Substitutions in a minibinder against an ACT domain-containing protein

The starting design was a 79-residue minibinder, modelled with a helix and a strand lying against an ACT domain-containing protein from Hyphomicrobiales. All structures and binding effects described here are computed estimates that only experiments could confirm.

Target sequence: MTNLAQPFVLTLTCDDRAGIVAAVTSQLHVLDTNIVESNQYWDRATNCFFMRIAFTPSGETSADRIERGLAPVLGQFEMQGRLIDCRKVTS

Starting design: QQIFEFYTNKNFNAVFAEVARFVEKLPKALGGYAAFFSFRAFEEDGYAVLNAEARFRFIEDGEPEEETFYFRFYRRLPQ

A model of the two together, with the target as the first chain:
Amino acid sequence: MTNLAQPFVLTLTCDDRAGIVAAVTSQLHVLDTNIVESNQYWDRATNCFFMRIAFTPSGETSADRIERGLAPVLGQFEMQGRLIDCRKVTS
Amino acid sequence: QQIFEFYTNKNFNAVFAEVARFVEKLPKALGGYAAFFSFRAFEEDGYAVLNAEARFRFIEDGEPEEETFYFRFYRRLPQ
């Protein structure tokens, strides 16, 4: 993470399904964010999917607005997720 | 190792979504699966740059094989 603005970090886990990455990233675009870094991996033995996304807002926004905007996608794919607002974390 | 380079005017979230759809379809056509996909975005020399890496696993002649593809996208930044 070398962006000057401190990012939001989202971690997601669920059973693997087609189209998760595209759906999550498309919704982040709708929410006017810019993905800075993302890592996804699939564990075929357990059929699990893991995704970690660091992103920054293009304009003013809040963690609450982002969580509300992501909720439909998280529900669609039955994902467990955690959003961290790194702008509010003290060093 | 194969590297694919592109110029684009699109938002990188949209590019990432398109690449992700491609990454998902390719291993199914080859009888394999995606094991890992990574995306990093940064700015350099007047360009926004997106580096993506996709790692596929499959069975070839009874042996496990892995193939890695790299994608790089450039978007010119406003002056």

The binder's second strand paired with a target strand, its Ala35, Phe37, Phe39 and Ala41 making backbone hydrogen bonds to the target's Trp42, Gln40, Ser38 and Val36, respectively. Alongside, the binder's first helix lay against a target helix, with its Phe16 reaching across both the target's helix and strand. Hydrogen bonds from the binder's Asn13 and Glu24 to the target backbone flanked this patch. Each variant was built on the running best, initially this design, and compared with it.

The first variant, F16L+E24V, scored below the starting design. In the binder's helix, Leu16 kept the contacts with the target's Val21 and Thr25 but not those with Ile35 and Ser38. Val24 touched the target's Trp42 but could not make the glutamate's hydrogen bond to the Gly19 backbone. Either loss could have mattered.

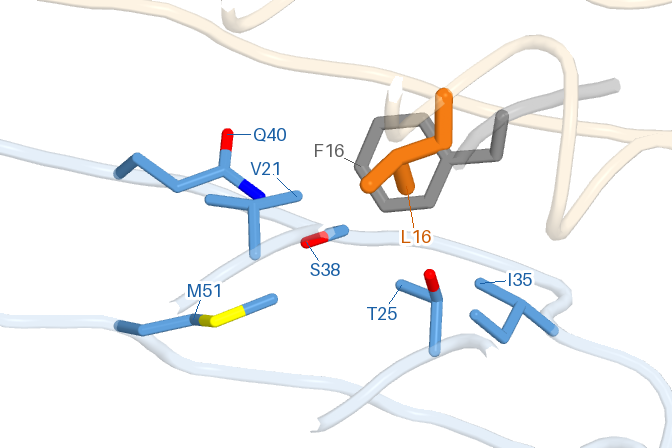
F16L, with the old side chain gray, the new one orange and target residues, including Val21, Thr25 and Ile35, blue. The close-ups each come from a single predicted structure, whose polar contacts are dashed; the discussion ignores those that don't recur across predictions.

F37Y+A41G, both in the binder's strand, was predicted to bind worse. Tyr37 still met the target's Gln40 but lost the packing on Val21 and Trp42, perhaps because a hydroxyl suits that nonpolar patch poorly. Gly41 kept its backbone bond but had no side chain to rest on the target's Val36.

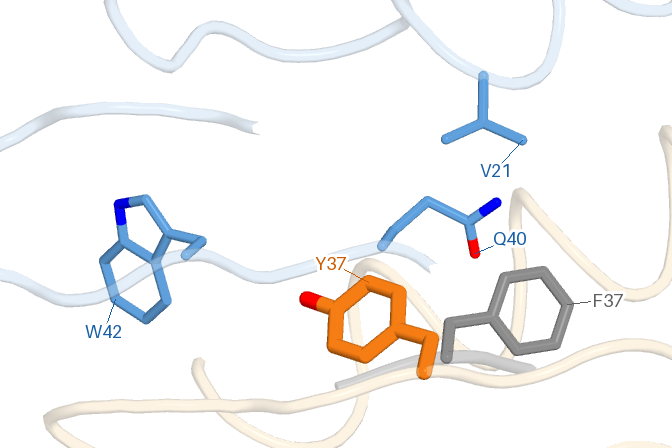
F37Y with the target's Val21, Gln40 and Trp42.

With Y33D+F36I, the score stayed about level, and the starting design remained the running best. The binder's Asp33 traded packing on the target's Arg44 for a backbone hydrogen bond to it, while Ile36 leaned on the target's Tyr41 as phenylalanine had. Neither aromatic ring in the strand appeared essential.

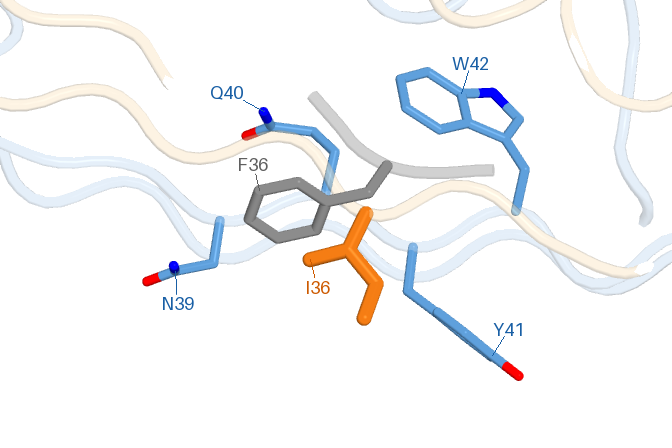
F36I beside the target's Tyr41 and its neighbors.

F39H+A41T scored below the running best. The binder's His39 added contact with the target's Glu37 and a further hydrogen bond to Ser38, while Thr41 lost alanine's packing on the target's Val36. Polar groups shed water when they enter an interface, so the new bond may not have repaid its cost.

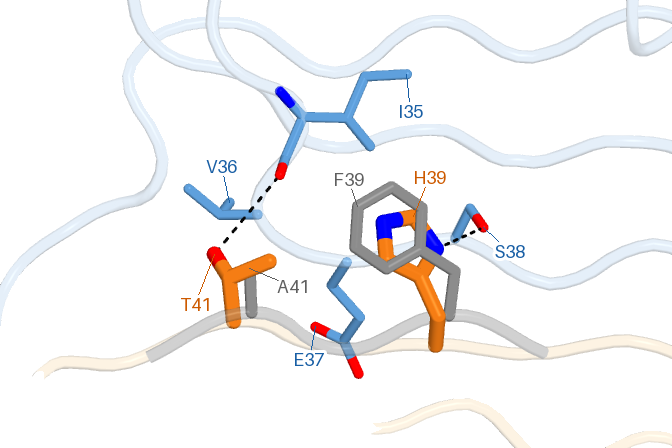
F39H and A41T along the target's Ile35 to Ser38.

Predicted binding was far worse for F16N+F37T. The complex could not be modelled reliably, so the new contacts are unknown. Both binder phenylalanines had packed on the target's Val21 and nearby residues, and replacing them with small polar side chains plausibly removed much of the hydrophobic contact.

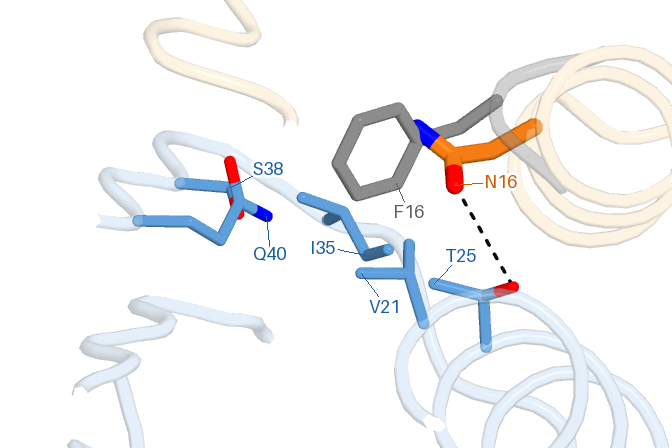
F16N with the target's Val21, Thr25 and Ile35.

A17G+F36V made little difference to the score and was not kept. In the binder's helix, Gly17 only grazed the target's Ala22, where alanine had packed, and Thr25. In the strand, Val36 maintained contact with the target's Tyr41, again suggesting that a smaller nonpolar side chain could serve there.

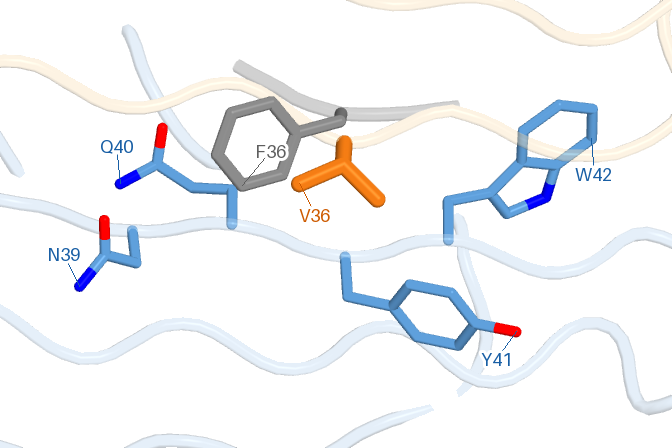
F36V next to the target's Tyr41.

The variant N13D+F37G scored far below the running best. It yielded no trustworthy binding geometry. The binder's Asn13 had hydrogen-bonded to the backbone of the target's Thr33 and Ile35, and aspartate lacks its amide donor. Glycine removed the binder's Phe37 ring and tends to destabilize strands. Either substitution could explain the result.

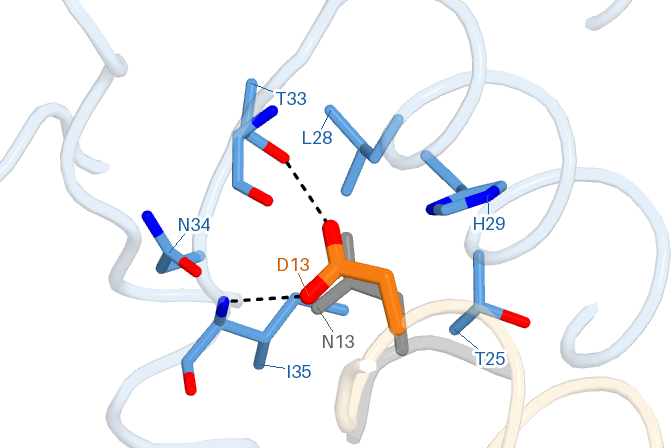
N13D near the target's His29, Thr33 and Ile35.

F16L+A17I was predicted to bind worse. The binder's Leu16 touched the target's Thr25 and Ile35 but missed Val21 and Ser38. Ile17 met the target's Thr25 and Ser26 in place of Ala22, and the binder's Asn11 lost contact with the target's His29. The branched isoleucine may have fitted awkwardly between the helices.

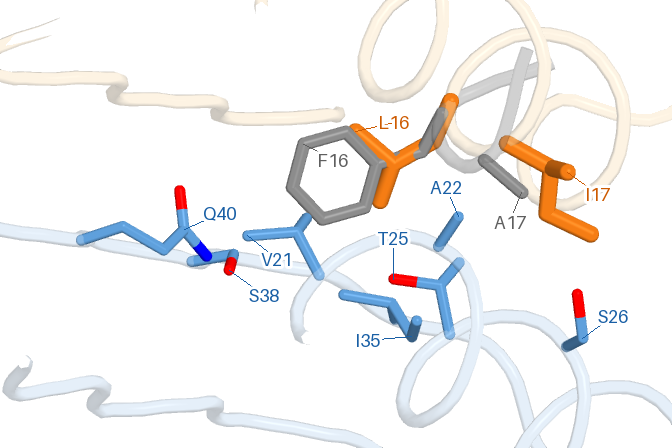
F16L and A17I with the target's Val21, Ala22, Thr25, Ser26 and Ile35.

A14L+A35L scored above the starting design and became the running best. In the binder's helix, Leu14 reached the target's His29, whereas alanine had made no lasting contact. In the strand, Leu35 kept the backbone bond to the target's Trp42, and neighboring Ala34 gained one to Arg44. Extra packing or a better-seated strand could have helped.

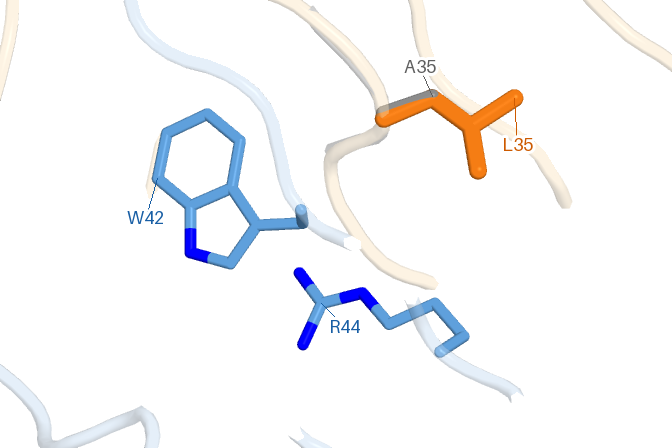
A35L with the target's Trp42 and Arg44.

Adding F16L+F42L left predicted binding essentially unchanged, so neither was carried forward. In this background the binder's Phe16 packed only on the target's Thr25 and Ile35, and leucine did the same. Binder position 42 made no persistent target contact with either side chain.

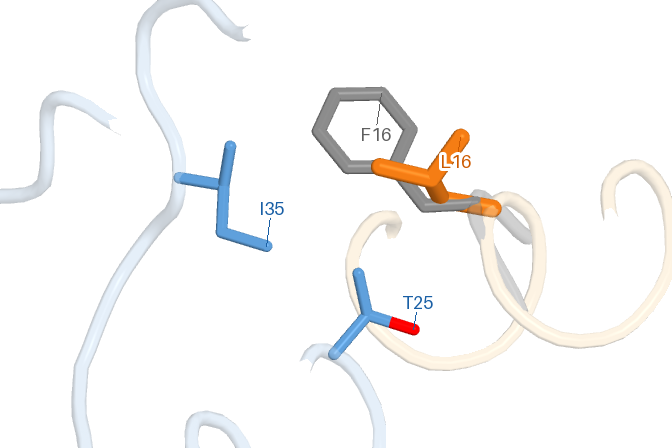
F16L against the target's Thr25 and Ile35.

Y33R+F39Y came in below the running best. The binder's Arg33 still packed on the target's Arg44 and added a hydrogen bond to Asn47. Tyr39 spread across the target's Ile35 to Ser38 and hydrogen-bonded to the Ile35 backbone. These gains do not explain the outcome, although adjacent positive charges may have been costly, as may the loss of the binder's Ala34 bond to the target's Arg44.

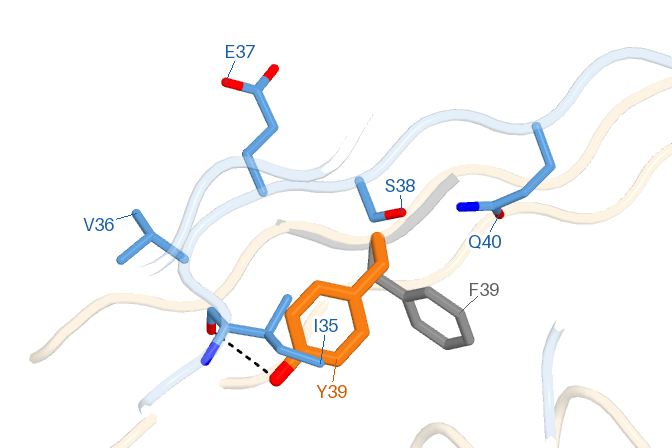
F39Y along the target's Ile35 to Ser38.

A34I+L35M was predicted to bind better, and both substitutions joined the running best. The binder's Ile34 packed on the target's Trp42 and made a backbone bond to Arg44, as alanine had, while Met35 kept the backbone bond to Trp42. The unchanged contacts offer no explanation, though isoleucine's preference for strands might have steadied the pairing.

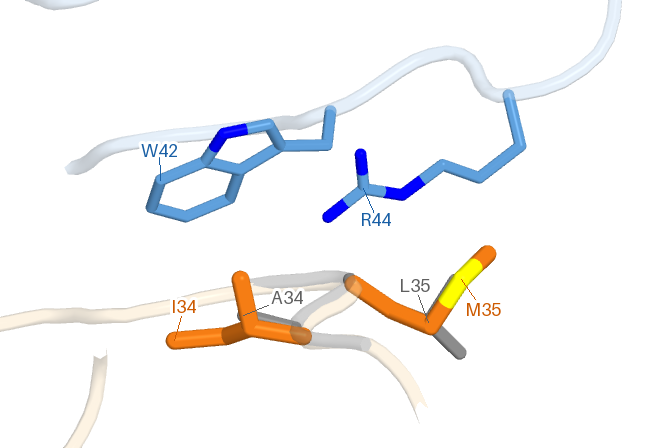
L35M and A34I beside the target's Trp42 and Arg44.

F16L+F36R scored about the same as the running best and was set aside. The binder's Leu16 touched the target's Ile35 as well as Thr25, the only partner left to Phe16. Arg36 packed on the target's Tyr41, presumably through its long aliphatic portion, so this strand position seemed to tolerate even a charge.

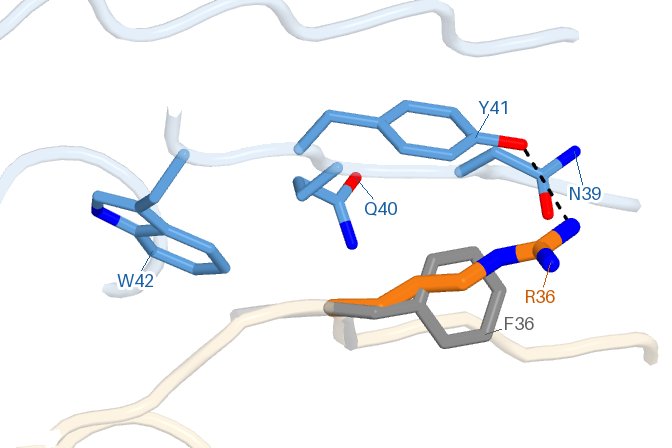
F36R beside the target's Tyr41.

For L14A+I34A, which restored the original alanines at both positions, predicted binding was far worse. The binder's Ala14 no longer reached the target's His29, and its Ala17 lost contact with the target's Ala22. Ala34 retained isoleucine's contacts with the target's Trp42 and Arg44. At least one of the larger side chains evidently mattered, but their contributions were not separated.

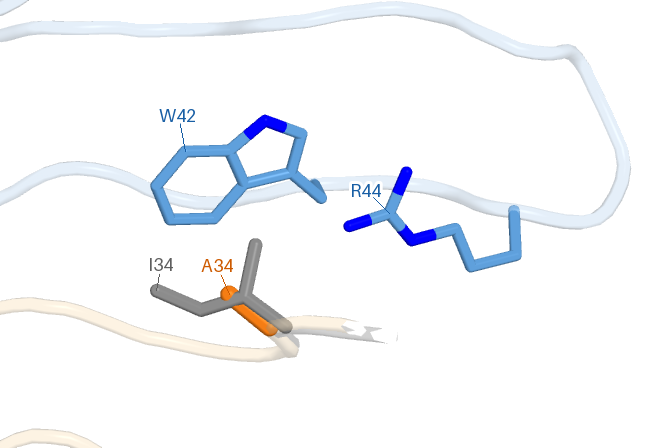
I34A with the target's Trp42 and Arg44.

F16L+F39A scored above the running best and replaced it. The binder's Leu16 again added the target's Ile35 to its Thr25 contact. Ala39 kept the backbone bond to the target's Ser38, which by then was Phe39's only steady interaction. Since F16L had brought no gain with other partners, removing an underused ring may have helped, alone or together with the leucine.

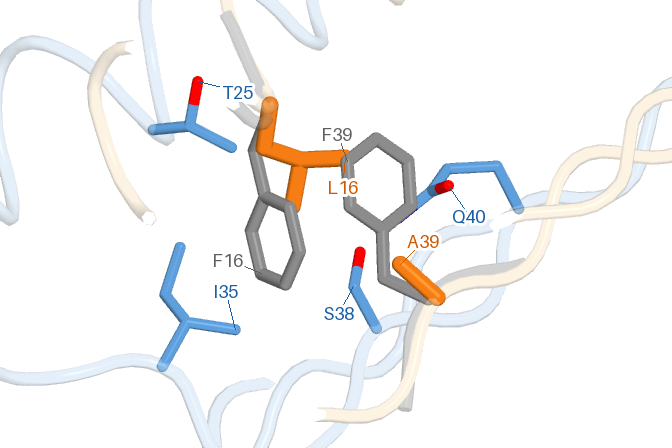
F39A and F16L with the target's Thr25, Ile35, Ser38 and Gln40.

Next, A20Y+S38N was predicted to bind worse. The binder's helical Tyr20 reached the target's Trp42 as well as Val21, and its Asn38 added packing to an existing hydrogen bond with the target's Asn39. However, the binder's Phe37 and Phe36 lost their respective contacts with the target's Val21 and Tyr41, suggesting that the added bulk disturbed the neighboring strand residues.

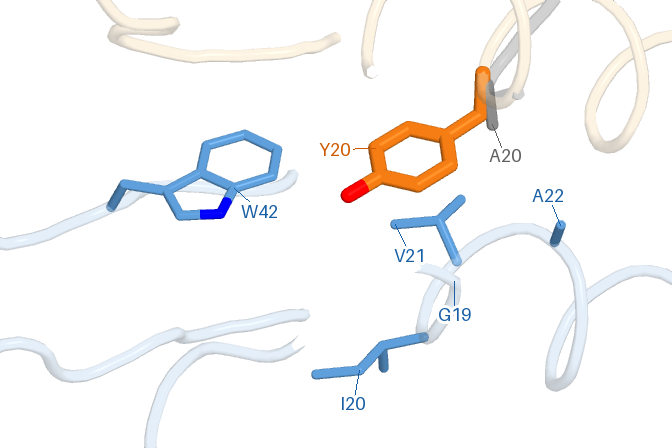
A20Y near the target's Val21 and Trp42.

A39L+R40E fell far below the running best. The binder's Leu39 added packing on the target's Glu37 and Ser38, while its Phe37 lost the target's Val21. Like arginine, the binder's Glu40 only brushed the target's Val36 and Glu37. Charges act at a distance, though, so replacing a positive side chain with a negative one near that glutamate plausibly introduced repulsion.

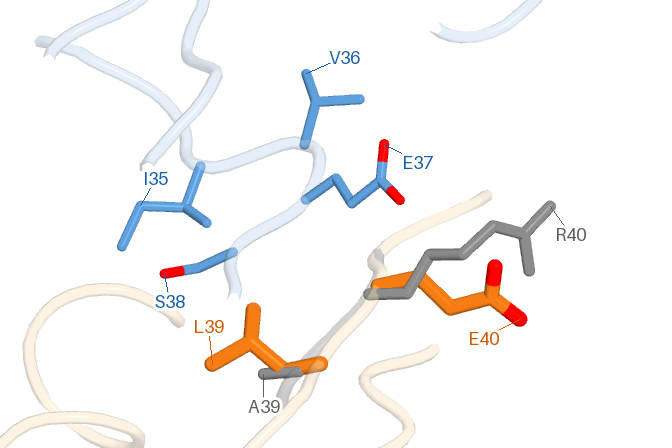
A39L and R40E along the target's Ile35 to Ser38, including Glu37.

L14I+E24F was predicted to bind far worse. In the binder's helix, Ile14 still packed on the target's His29, but Phe24 gave up the hydrogen bond to the target's Gly19 backbone and found no stable partner. That loss echoed the E24V variant, although isoleucine's weaker helix preference could also have contributed.

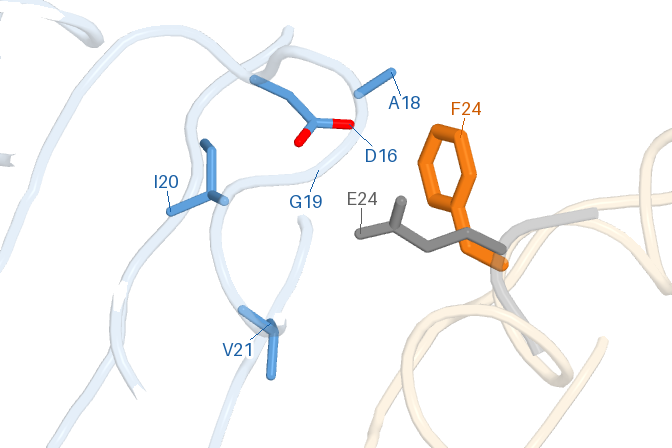
E24F near the target's Ala18, Gly19 and Ile20.

L16I+A39L produced no clear change in score, leaving the running best in place. The binder's Ile16 matched leucine's contacts with the target's Thr25 and Ile35, and Leu39 added packing on the target's Ser38. Because A39L was tolerated here, R40E is the likelier cause of the earlier large drop.

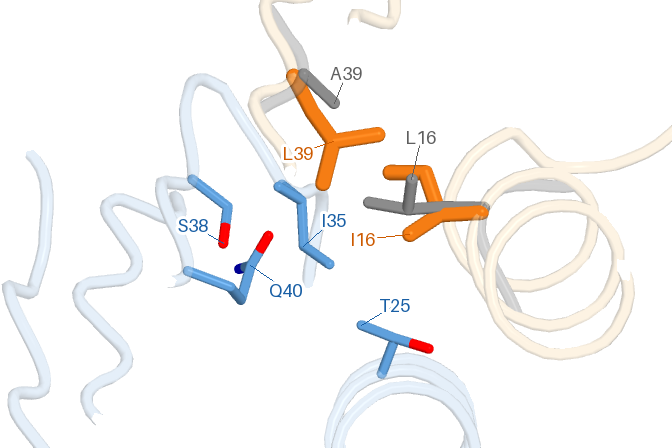
A39L and L16I with the target's Thr25, Ile35 and Ser38.

The best design overall was therefore the one reached with F16L+F39A, carrying A14L+F16L+A34I+A35M+F39A relative to the start. It scored far above the starting design, and its interface was modelled with confidence.

Final design: QQIFEFYTNKNFNLVLAEVARFVEKLPKALGGYIMFFSARAFEEDGYAVLNAEARFRFIEDGEPEEETFYFRFYRRLPQ

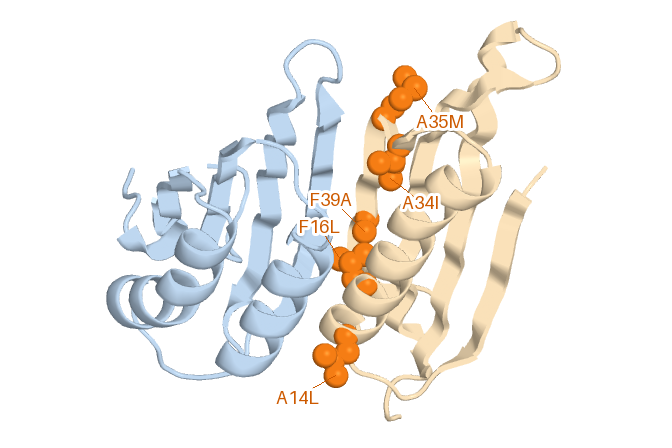
The final complex, with the target pale blue, the binder pale orange and side chains that differ from the start as orange spheres.

For this target, the predictions favor a binder strand paired with the backbone from Val36 to Trp42, supported by a helix. On the strand, they favor phenylalanine at binder position 37, against the target's Val21, Gln40 and Trp42, with isoleucine at 34 and methionine at 35 near that tryptophan. Alanine suited positions 39 and 41, and leucine was also tolerated at 39. Position 36 accepted varied side chains against the target's Tyr41.

On the binder's helix, the predictions favor leucine at 14 against the target's His29, a hydrophobic residue at 16 against Thr25 and Ile35, and small residues at 17 and 20. Asparagine at 13 and glutamate at 24 appear worth keeping for their hydrogen bonds to the target backbone.

The predictions argue against replacing the binder's Phe37, placing histidine or tyrosine at 39, putting a negative charge at 40 near the target's Glu37, or making position 24 hydrophobic. All substitutions were tried in pairs, so these preferences for individual positions remain inferences.